# Binder design review: proclavaminate amidinohydrolase

The target was proclavaminate amidinohydrolase from Alphaproteobacteria.

Target sequence: MLGERYGYSNPMRRASEMPHVAGIVQVGMRSVGSARVAEIEAAQRYGSRLVTAREVHAQGVEAALRHIPDGARVVVTLDCDGLDPGIMPGVAARTPGGLTYSQTIDLIAGLGKRARIAGFDLVEYYPPADIDGLTAETASRLIVNAIGAIVRQD

Starting binder: MRIRISLFLDDDDDLVVVVPDDDDPDDDDRYVLKVPKDKNFDLEEVEERINDLILIFAKKSDDDDN

Here is the predicted structure of the unmutated complex.
């Protein structure tokens, strides 16, 4: 059974009706002391794989892709907070040391080759914090990369 | 306000970009771009249109003053 995660507009669907979610891979986490211990422990109890931004910096996107079974159906939720604020300043709480643009498009392309992208959401964009439309431009390029990855799946 | 932008395949297998996606497909205040699967489309043109939609909505959010 292929795993999938739903993050789209079906208000009648309850969490108990999503038995096909096989796993979650969270990418771009940045450790800052012990501030997120409870979140890390909750994610590990749920069976999530946690991939830090430092792991991606050191190992490339395979640090994340190795956790995705070949042929899995995946829903990508791209949290703007996961990317470096130098390319996505338009977020509520900026944290240095995020994913680069190149790492993010390599991840999207790799997902398209290894898995089947069933959906792509870009979340946490906060326009009042944007600078000269930089986050909007980065977001539009990422969405186009996702479109390219999805159309090549057929 | 934080917003979500969604990309998915509709019932006709057309790619759809929704700005913002508030989980109500009947909401007339959202912006929708469809990219038919059977067209030879120019990704740079599609990118420009997506950017335009995002900036239109971002401008509305900035009118929320301080």
């Amino acid at each position: 059974m292929l795993g999938e995660r739903y993050g789209y507009s079906n208000p009648m669907r309850r969490a108990s009706e999503m038995p096909h979610v096989a796993g979650i891979v969270q990418v771009g986490m940045r450790s800052v002391g012990s501030a997120r211990v409870a979140e890390i422990e909750a994610a590990q109890r749920y069976g999530s794989r946690l991939v830090t931004a430092r792991e991606v910096h050191a190992q490339g996107v395979e640090a994340a892709l190795r956790h995705i079974p070949d042929g899995a159906r995946v829903v990508v939720t791209l949290d703007c907070d996961g990317l470096d604020p130098g390319i996505m300043p338009g977020v509520a709480a900026r944290t240095p040391g995020g994913l680069t643009y190149s790492q993010t498009i390599d991840l999207i392309a790799g997902l398209g080759k290894r898995a089947r992208i069933a959906g792509f959401d870009l979340v946490e964009y906060y326009p009042p914090a944007d600078i000269d439309g930089l986050t909007a431009e980065t977001a539009s390029r990422l969405i186009v990369n996702a479109i390219g990855a999805i159309v090549r799946q057929d | 306000m934080r917003i979500r932008i969604s990309l998915f395949l509709d019932d006709d297998d057309d790619l759809v970009v929704v700005v913002p996606d508030d989980d109500d497909p009947d909401d007339d205040d959202r912006y929708v771009l469809k990219v038919p699967k059977d067209k030879n489309f120019d990704l740079e043109e599609v990118e420009e249109r997506i950017n335009d939609l995002i900036l239109i909505f971002a401008k509305k959010s900035d009118d929320d003053d301080n």

All structures, and all judgments of whether a change strengthened, weakened or preserved binding, came from computation rather than measurement.

## The first strand and the helix face

The first candidate combined R4I and L43Y, and its predicted effect was positive. On the binder's first strand, I4 kept the arginine's contact with target V123, and its branched side chain generally suits strands. In the binder's helix, Y43 still lay against target V144 and added a hydrogen bond to N145, while binder E47 lost its salt bridge to target R141. Neither substitution was tested alone, and both entered the baseline.

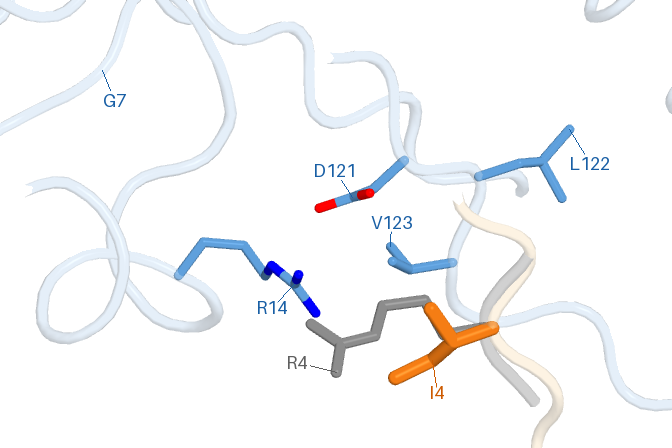
R4I near target D121, L122 and V123, with the old side chain gray, the new one orange and target residues blue. In every panel, a dashed line is a polar contact in that particular model; some don't hold up in repeat predictions, and the text doesn't count them.

With L7K, F41M and Y43N, computed binding fell sharply. The model could not place this binder reliably, and the candidate was dropped. L7 had sat among target F120, A146, I147 and I150, loop residue F41 had covered V144, I147, G148 and V151, and Y43 had touched V144. A charged lysine in such nonpolar surroundings was a plausible cause, though the loss of either aromatic ring could have contributed.

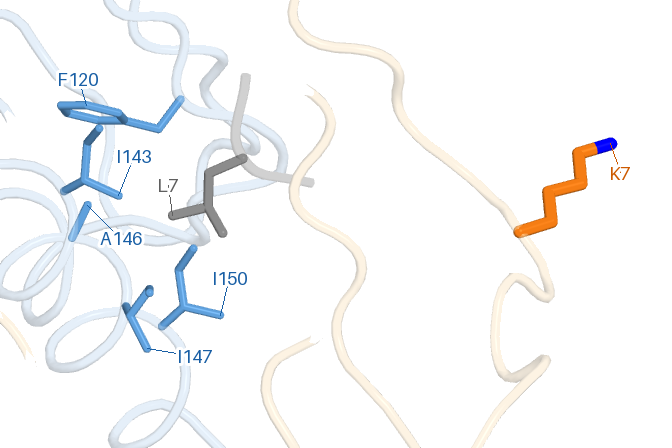
L7K laid onto the earlier design's pose, beside target F120, A146, I147 and I150.

I50V left predicted binding about level. The smaller helix residue still reached target S140 and I143, suggesting that isoleucine's extra carbon was dispensable. Binder E47 regained its salt bridge to target R141 without evident benefit, and the baseline kept I50.

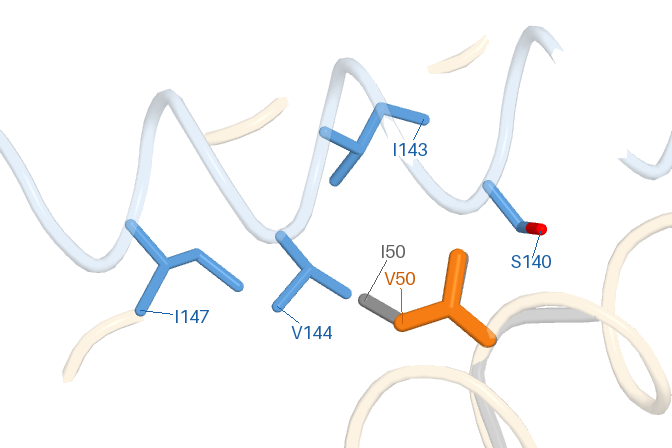
I50V with target S140, I143, V144 and I147.

K39R was also neutral by the score. In this binder loop, arginine preserved the charge and the contact with target R152, adding a hydrogen bond to that residue's backbone. Such a bond may gain little where water competes for it. K39 stayed.

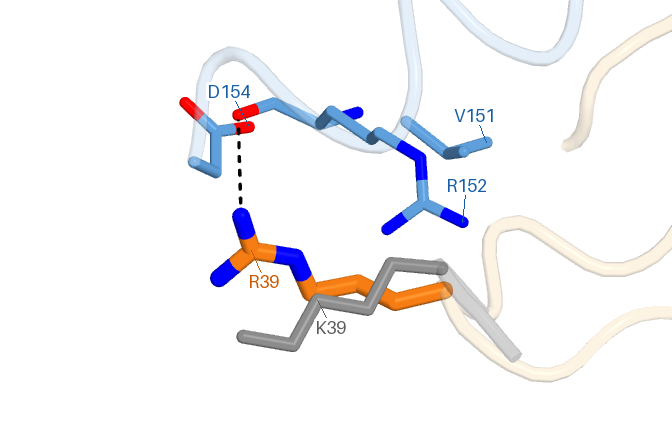
K39R with target V151, R152 and D154.

The combination of I3V, E47L and D65P was more likely to bind, by the model. Binder E47 had hydrogen-bonded to target S140 but sat near the like-charged E137. Leucine removed that possible repulsion while still lying against S140, R141 and V144, which may have helped.

The other two positions lost contacts. V3 only grazed target L122 and V123, whereas I3 had paired with the Y125 backbone and touched P127. In the tail, P65 lacked the aspartate's contact with target P128. The hydrogen bond from binder Y43 to target N145 also disappeared. Credit could not be divided among the substitutions, and all three were carried forward.

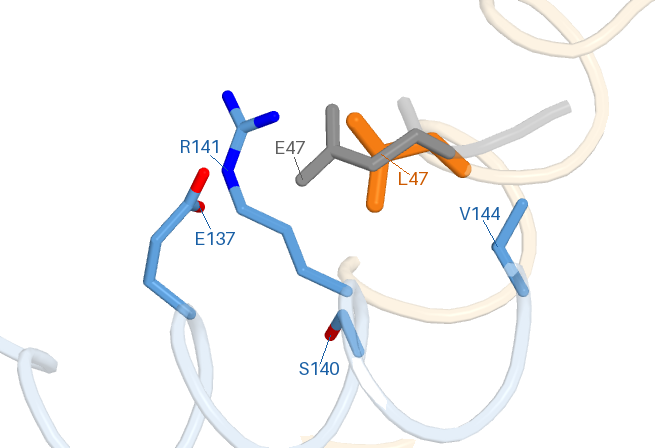
E47L with target E137, S140, R141 and V144.

## The edges of the interface

R2K with D63L made no appreciable difference to computed binding. Near the binder's N-terminus, lysine, like arginine, only brushed target V123 and E124. Position 63, at the end of the helix, had no lasting target contact with either side chain. Neither substitution was kept.

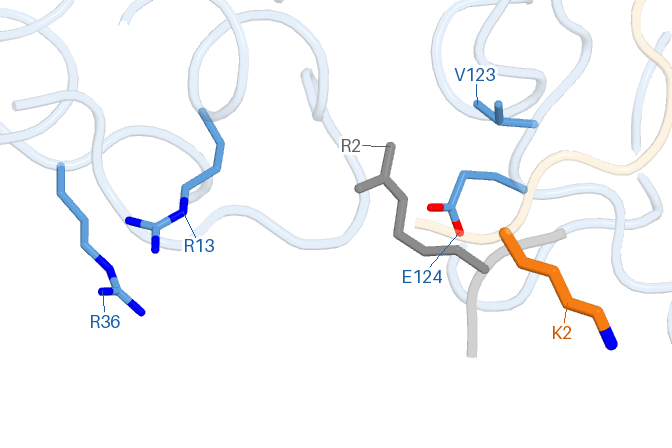
R2K with target R13, R36, V123 and E124.

Pairing N51H with D63L likewise had a neutral predicted effect. In the binder's helix, histidine traded the asparagine's hydrogen bond to target S140 for contact with A136 and S140, perhaps an even exchange. L63 again stayed clear of the target, and the baseline was unchanged.

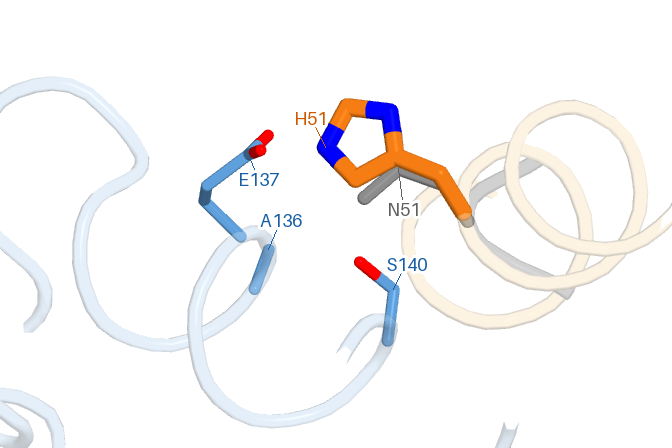
N51H with target A136, E137 and S140.

L9I and L15T together scored about the same as the baseline. I9, on the first strand, still touched target I150, but the shorter T15, on the second, gave up the leucine's contacts with I147 and I150. Binder V3 recovered its backbone pairing with target Y125, possibly offsetting that loss. The candidate was set aside.

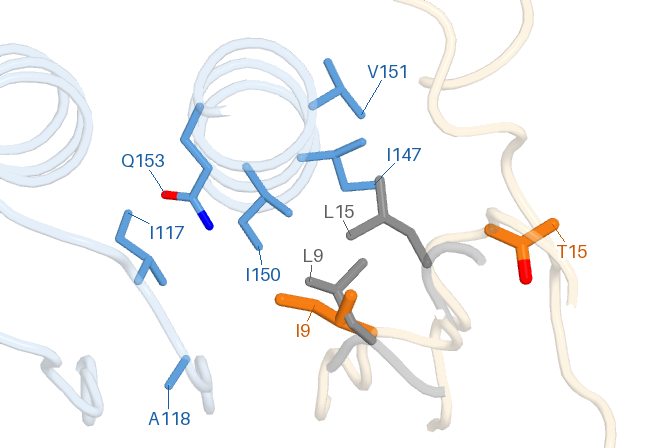
L9I and L15T near target A118, I147, I150 and V151.

## The binder's sheet and its contacts with the target helix

Y31L with I50V was expected to help. V50 touched target V144 as well as S140 and I143, while position 31, on the binder's third strand, had no persistent target contact before or after. Since I50V alone had been neutral on an earlier baseline, the gain might have come from L31 acting within the binder's fold, or from the combination. Both joined the baseline.

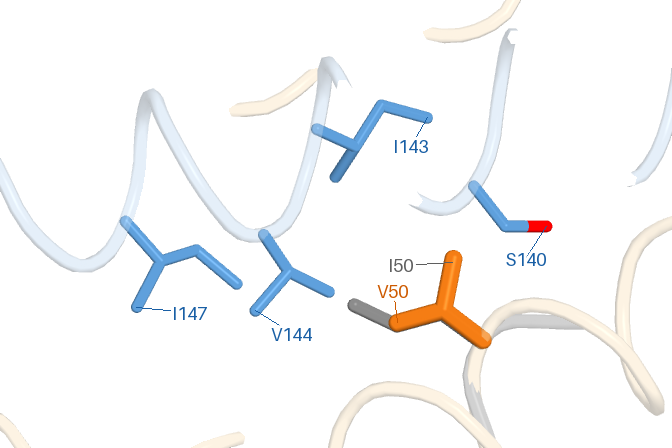
I50V beside target S140, I143, V144 and I147.

A candidate carrying V3M, L7V and N51L was inferior by the score and was rejected. V7 kept its backbone hydrogen bond and contact with target F120 but no longer reached A146, I147 or I150. M3 shifted its backbone pairing from target Y125 to E124 and lost P127. L51 touched target A136, E137 and S140 but lacked the asparagine's hydrogen bonds to A136 and S140. An underfilled pocket at position 7 was a reasonable suspect, though any of these losses could have mattered.

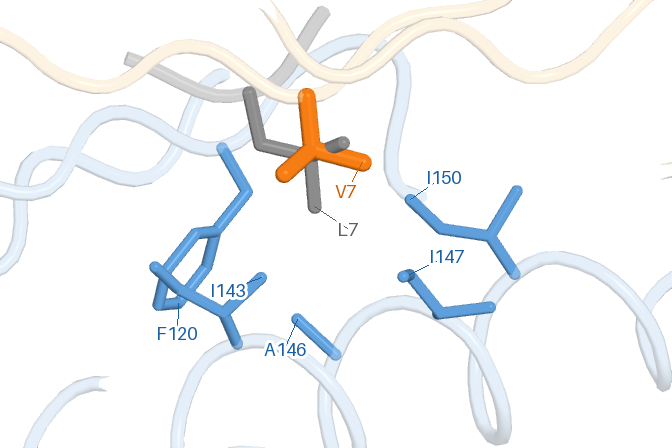
L7V with target F120, I143, A146, I147 and I150.

Computed binding went up with P20R, which became part of the baseline. Neither residue at this second-strand position held a contact with the target, so direct contacts did not explain the result. Proline lacks a backbone hydrogen-bond donor, and replacing it may have let the strand settle differently. Consistent with such a shift, binder V17 now touched target I143, although binder D22 also came near the like-charged target E124.

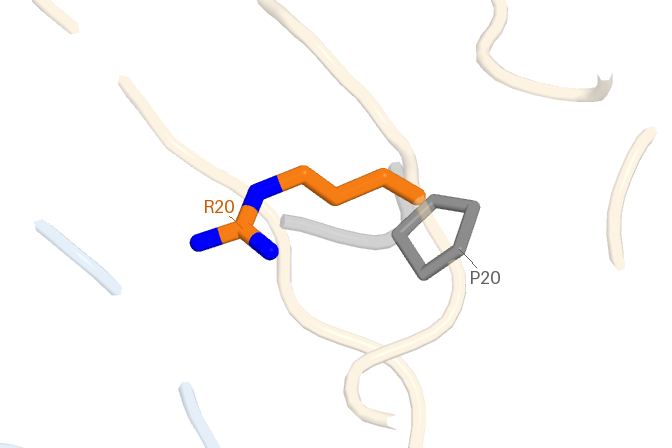
P20R, with no target residue close enough to be drawn.

## The binder's termini

D64E did not move predicted binding appreciably. It lengthened an acidic side chain in the tail, which had no stable target contact in either form. The baseline retained D64.

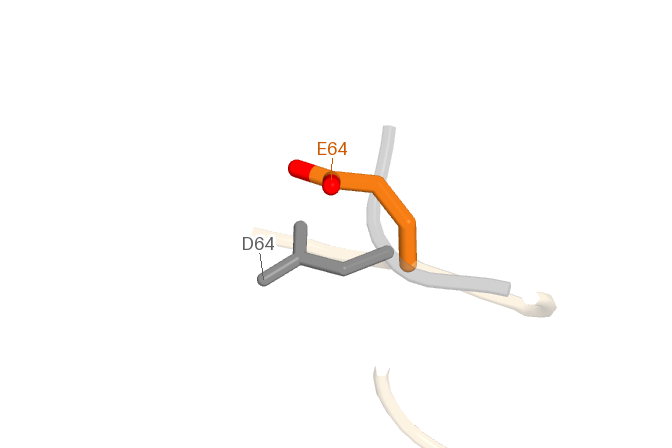
D64E, with the old binder laid onto the new pose and no target residue near enough to draw.

M1R was expected neither to help nor to hurt. Methionine had rested against target P127, while arginine only skimmed Y125, Y126 and P127. That terminal contact apparently contributed little, and M1 remained.

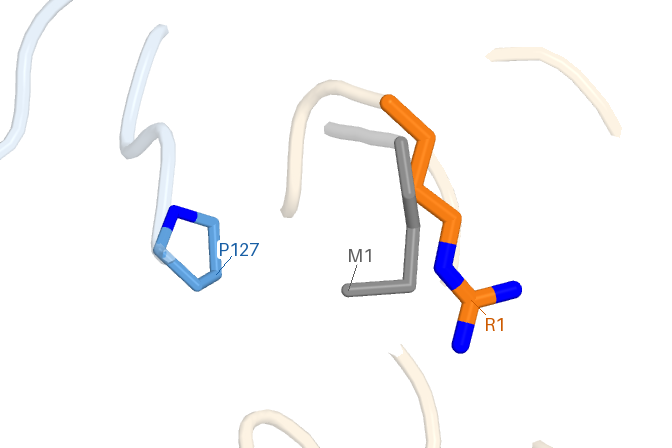
M1R beside target P127.

## The second strand and the polar contacts

The predicted effect of L15R was negative. Arginine formed a salt bridge with target D154 but gave up the leucine's contact with I150. Threonine had been tolerated here alongside L9I despite also losing that contact, so the cost more plausibly came from placing a long, charged side chain beside a nonpolar patch. L15 was retained.

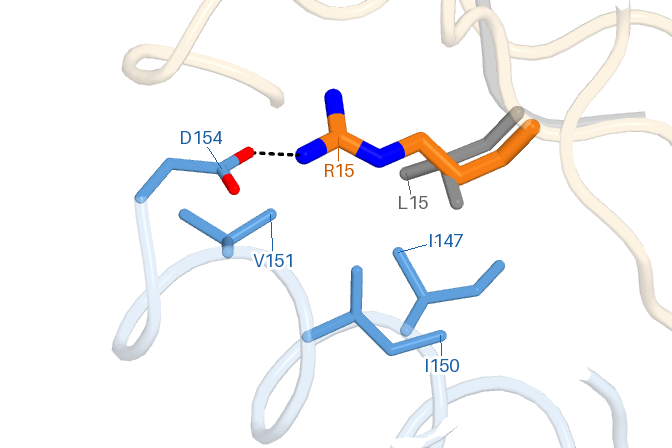
L15R with target I147, I150, V151 and D154.

V17D was far less likely to bind, by the model. Valine had touched target I143, whereas aspartate made no lasting contact. The disturbance spread, as binder L7 lost target A146 and I150, and binder L15 lost I150. Aspartate is costly to bury and poorly suited to strands, so it probably unsettled the sheet's hydrophobic face. The substitution was discarded.

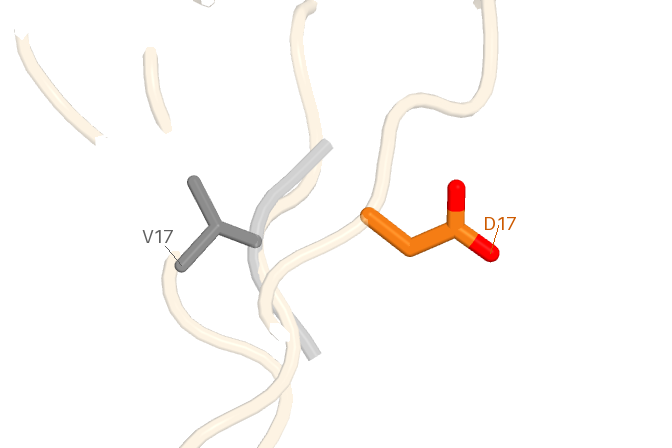
V17D, with the old binder laid onto the new pose and no target residue within drawing range.

R2K with N51H left computed binding essentially unchanged. K2 preserved the salt bridge that R2 made with target E124 in this baseline. H51 replaced hydrogen bonds to target A136 and S140 with one to E137, while still touching the former pair. As in their earlier candidates, both substitutions were tolerated but not adopted.

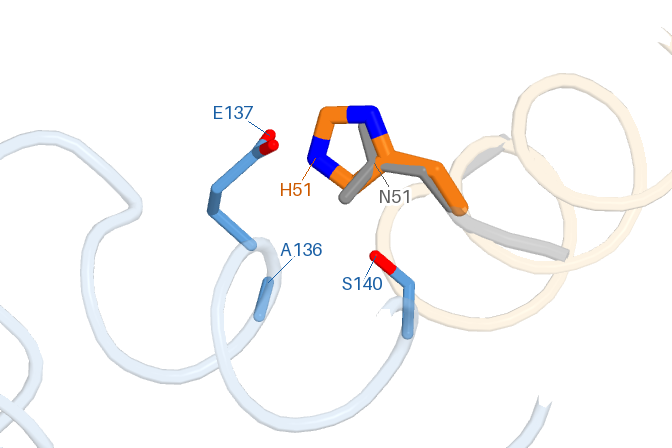
N51H beside target A136, E137 and S140.

## What the target wants from a binder

The best design was the baseline established by P20R, carrying I3V, R4I, P20R, Y31L, L43Y, E47L, I50V and D65P. It was far superior to the start by the score, and its interface was predicted with confidence.

Final binder: MRVIISLFLDDDDDLVVVVRDDDDPDDDDRLVLKVPKDKNFDYEEVLERVNDLILIFAKKSDDDPN

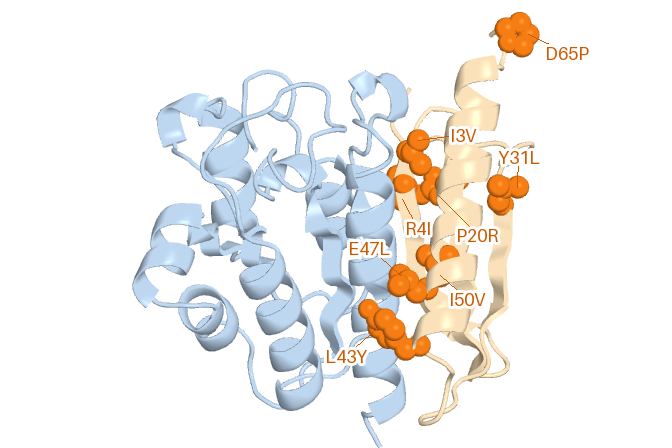
The whole final complex, with the target pale blue, the binder pale orange and side chains that differ from the start as orange spheres.

The predictions favored a binder that pairs with the target's strand and covers the neighboring helix with nonpolar side chains. Binder V3, I5 and L7 made backbone hydrogen bonds to target Y125, L122 and F120, supported by binder S6 bonding to target D121. Position 7 appeared to need a hydrophobic side chain long enough to reach target A146, I147 and I150. Binder V17 and L15 extended that surface over target I143 and I150.

Along the target helix from A136 to V151, the favored designs placed aromatic residues at binder positions 41 and 43 and aliphatic ones at 47, 50 and 54, though most were not tested singly. Position 51 accepted asparagine or histidine, both able to hydrogen-bond. Positions 2 and 39 took either lysine or arginine, and the changes tried at 1, 63 and 64 mattered little.

The predictions argued against charge on the sheet's hydrophobic face, at 17, 15 and probably 7, even when it brought a salt bridge. Shortening L7, keeping proline at 20 and leaving an acid at 47 near target E137 also looked unfavorable, although only the proline replacement was tested on its own.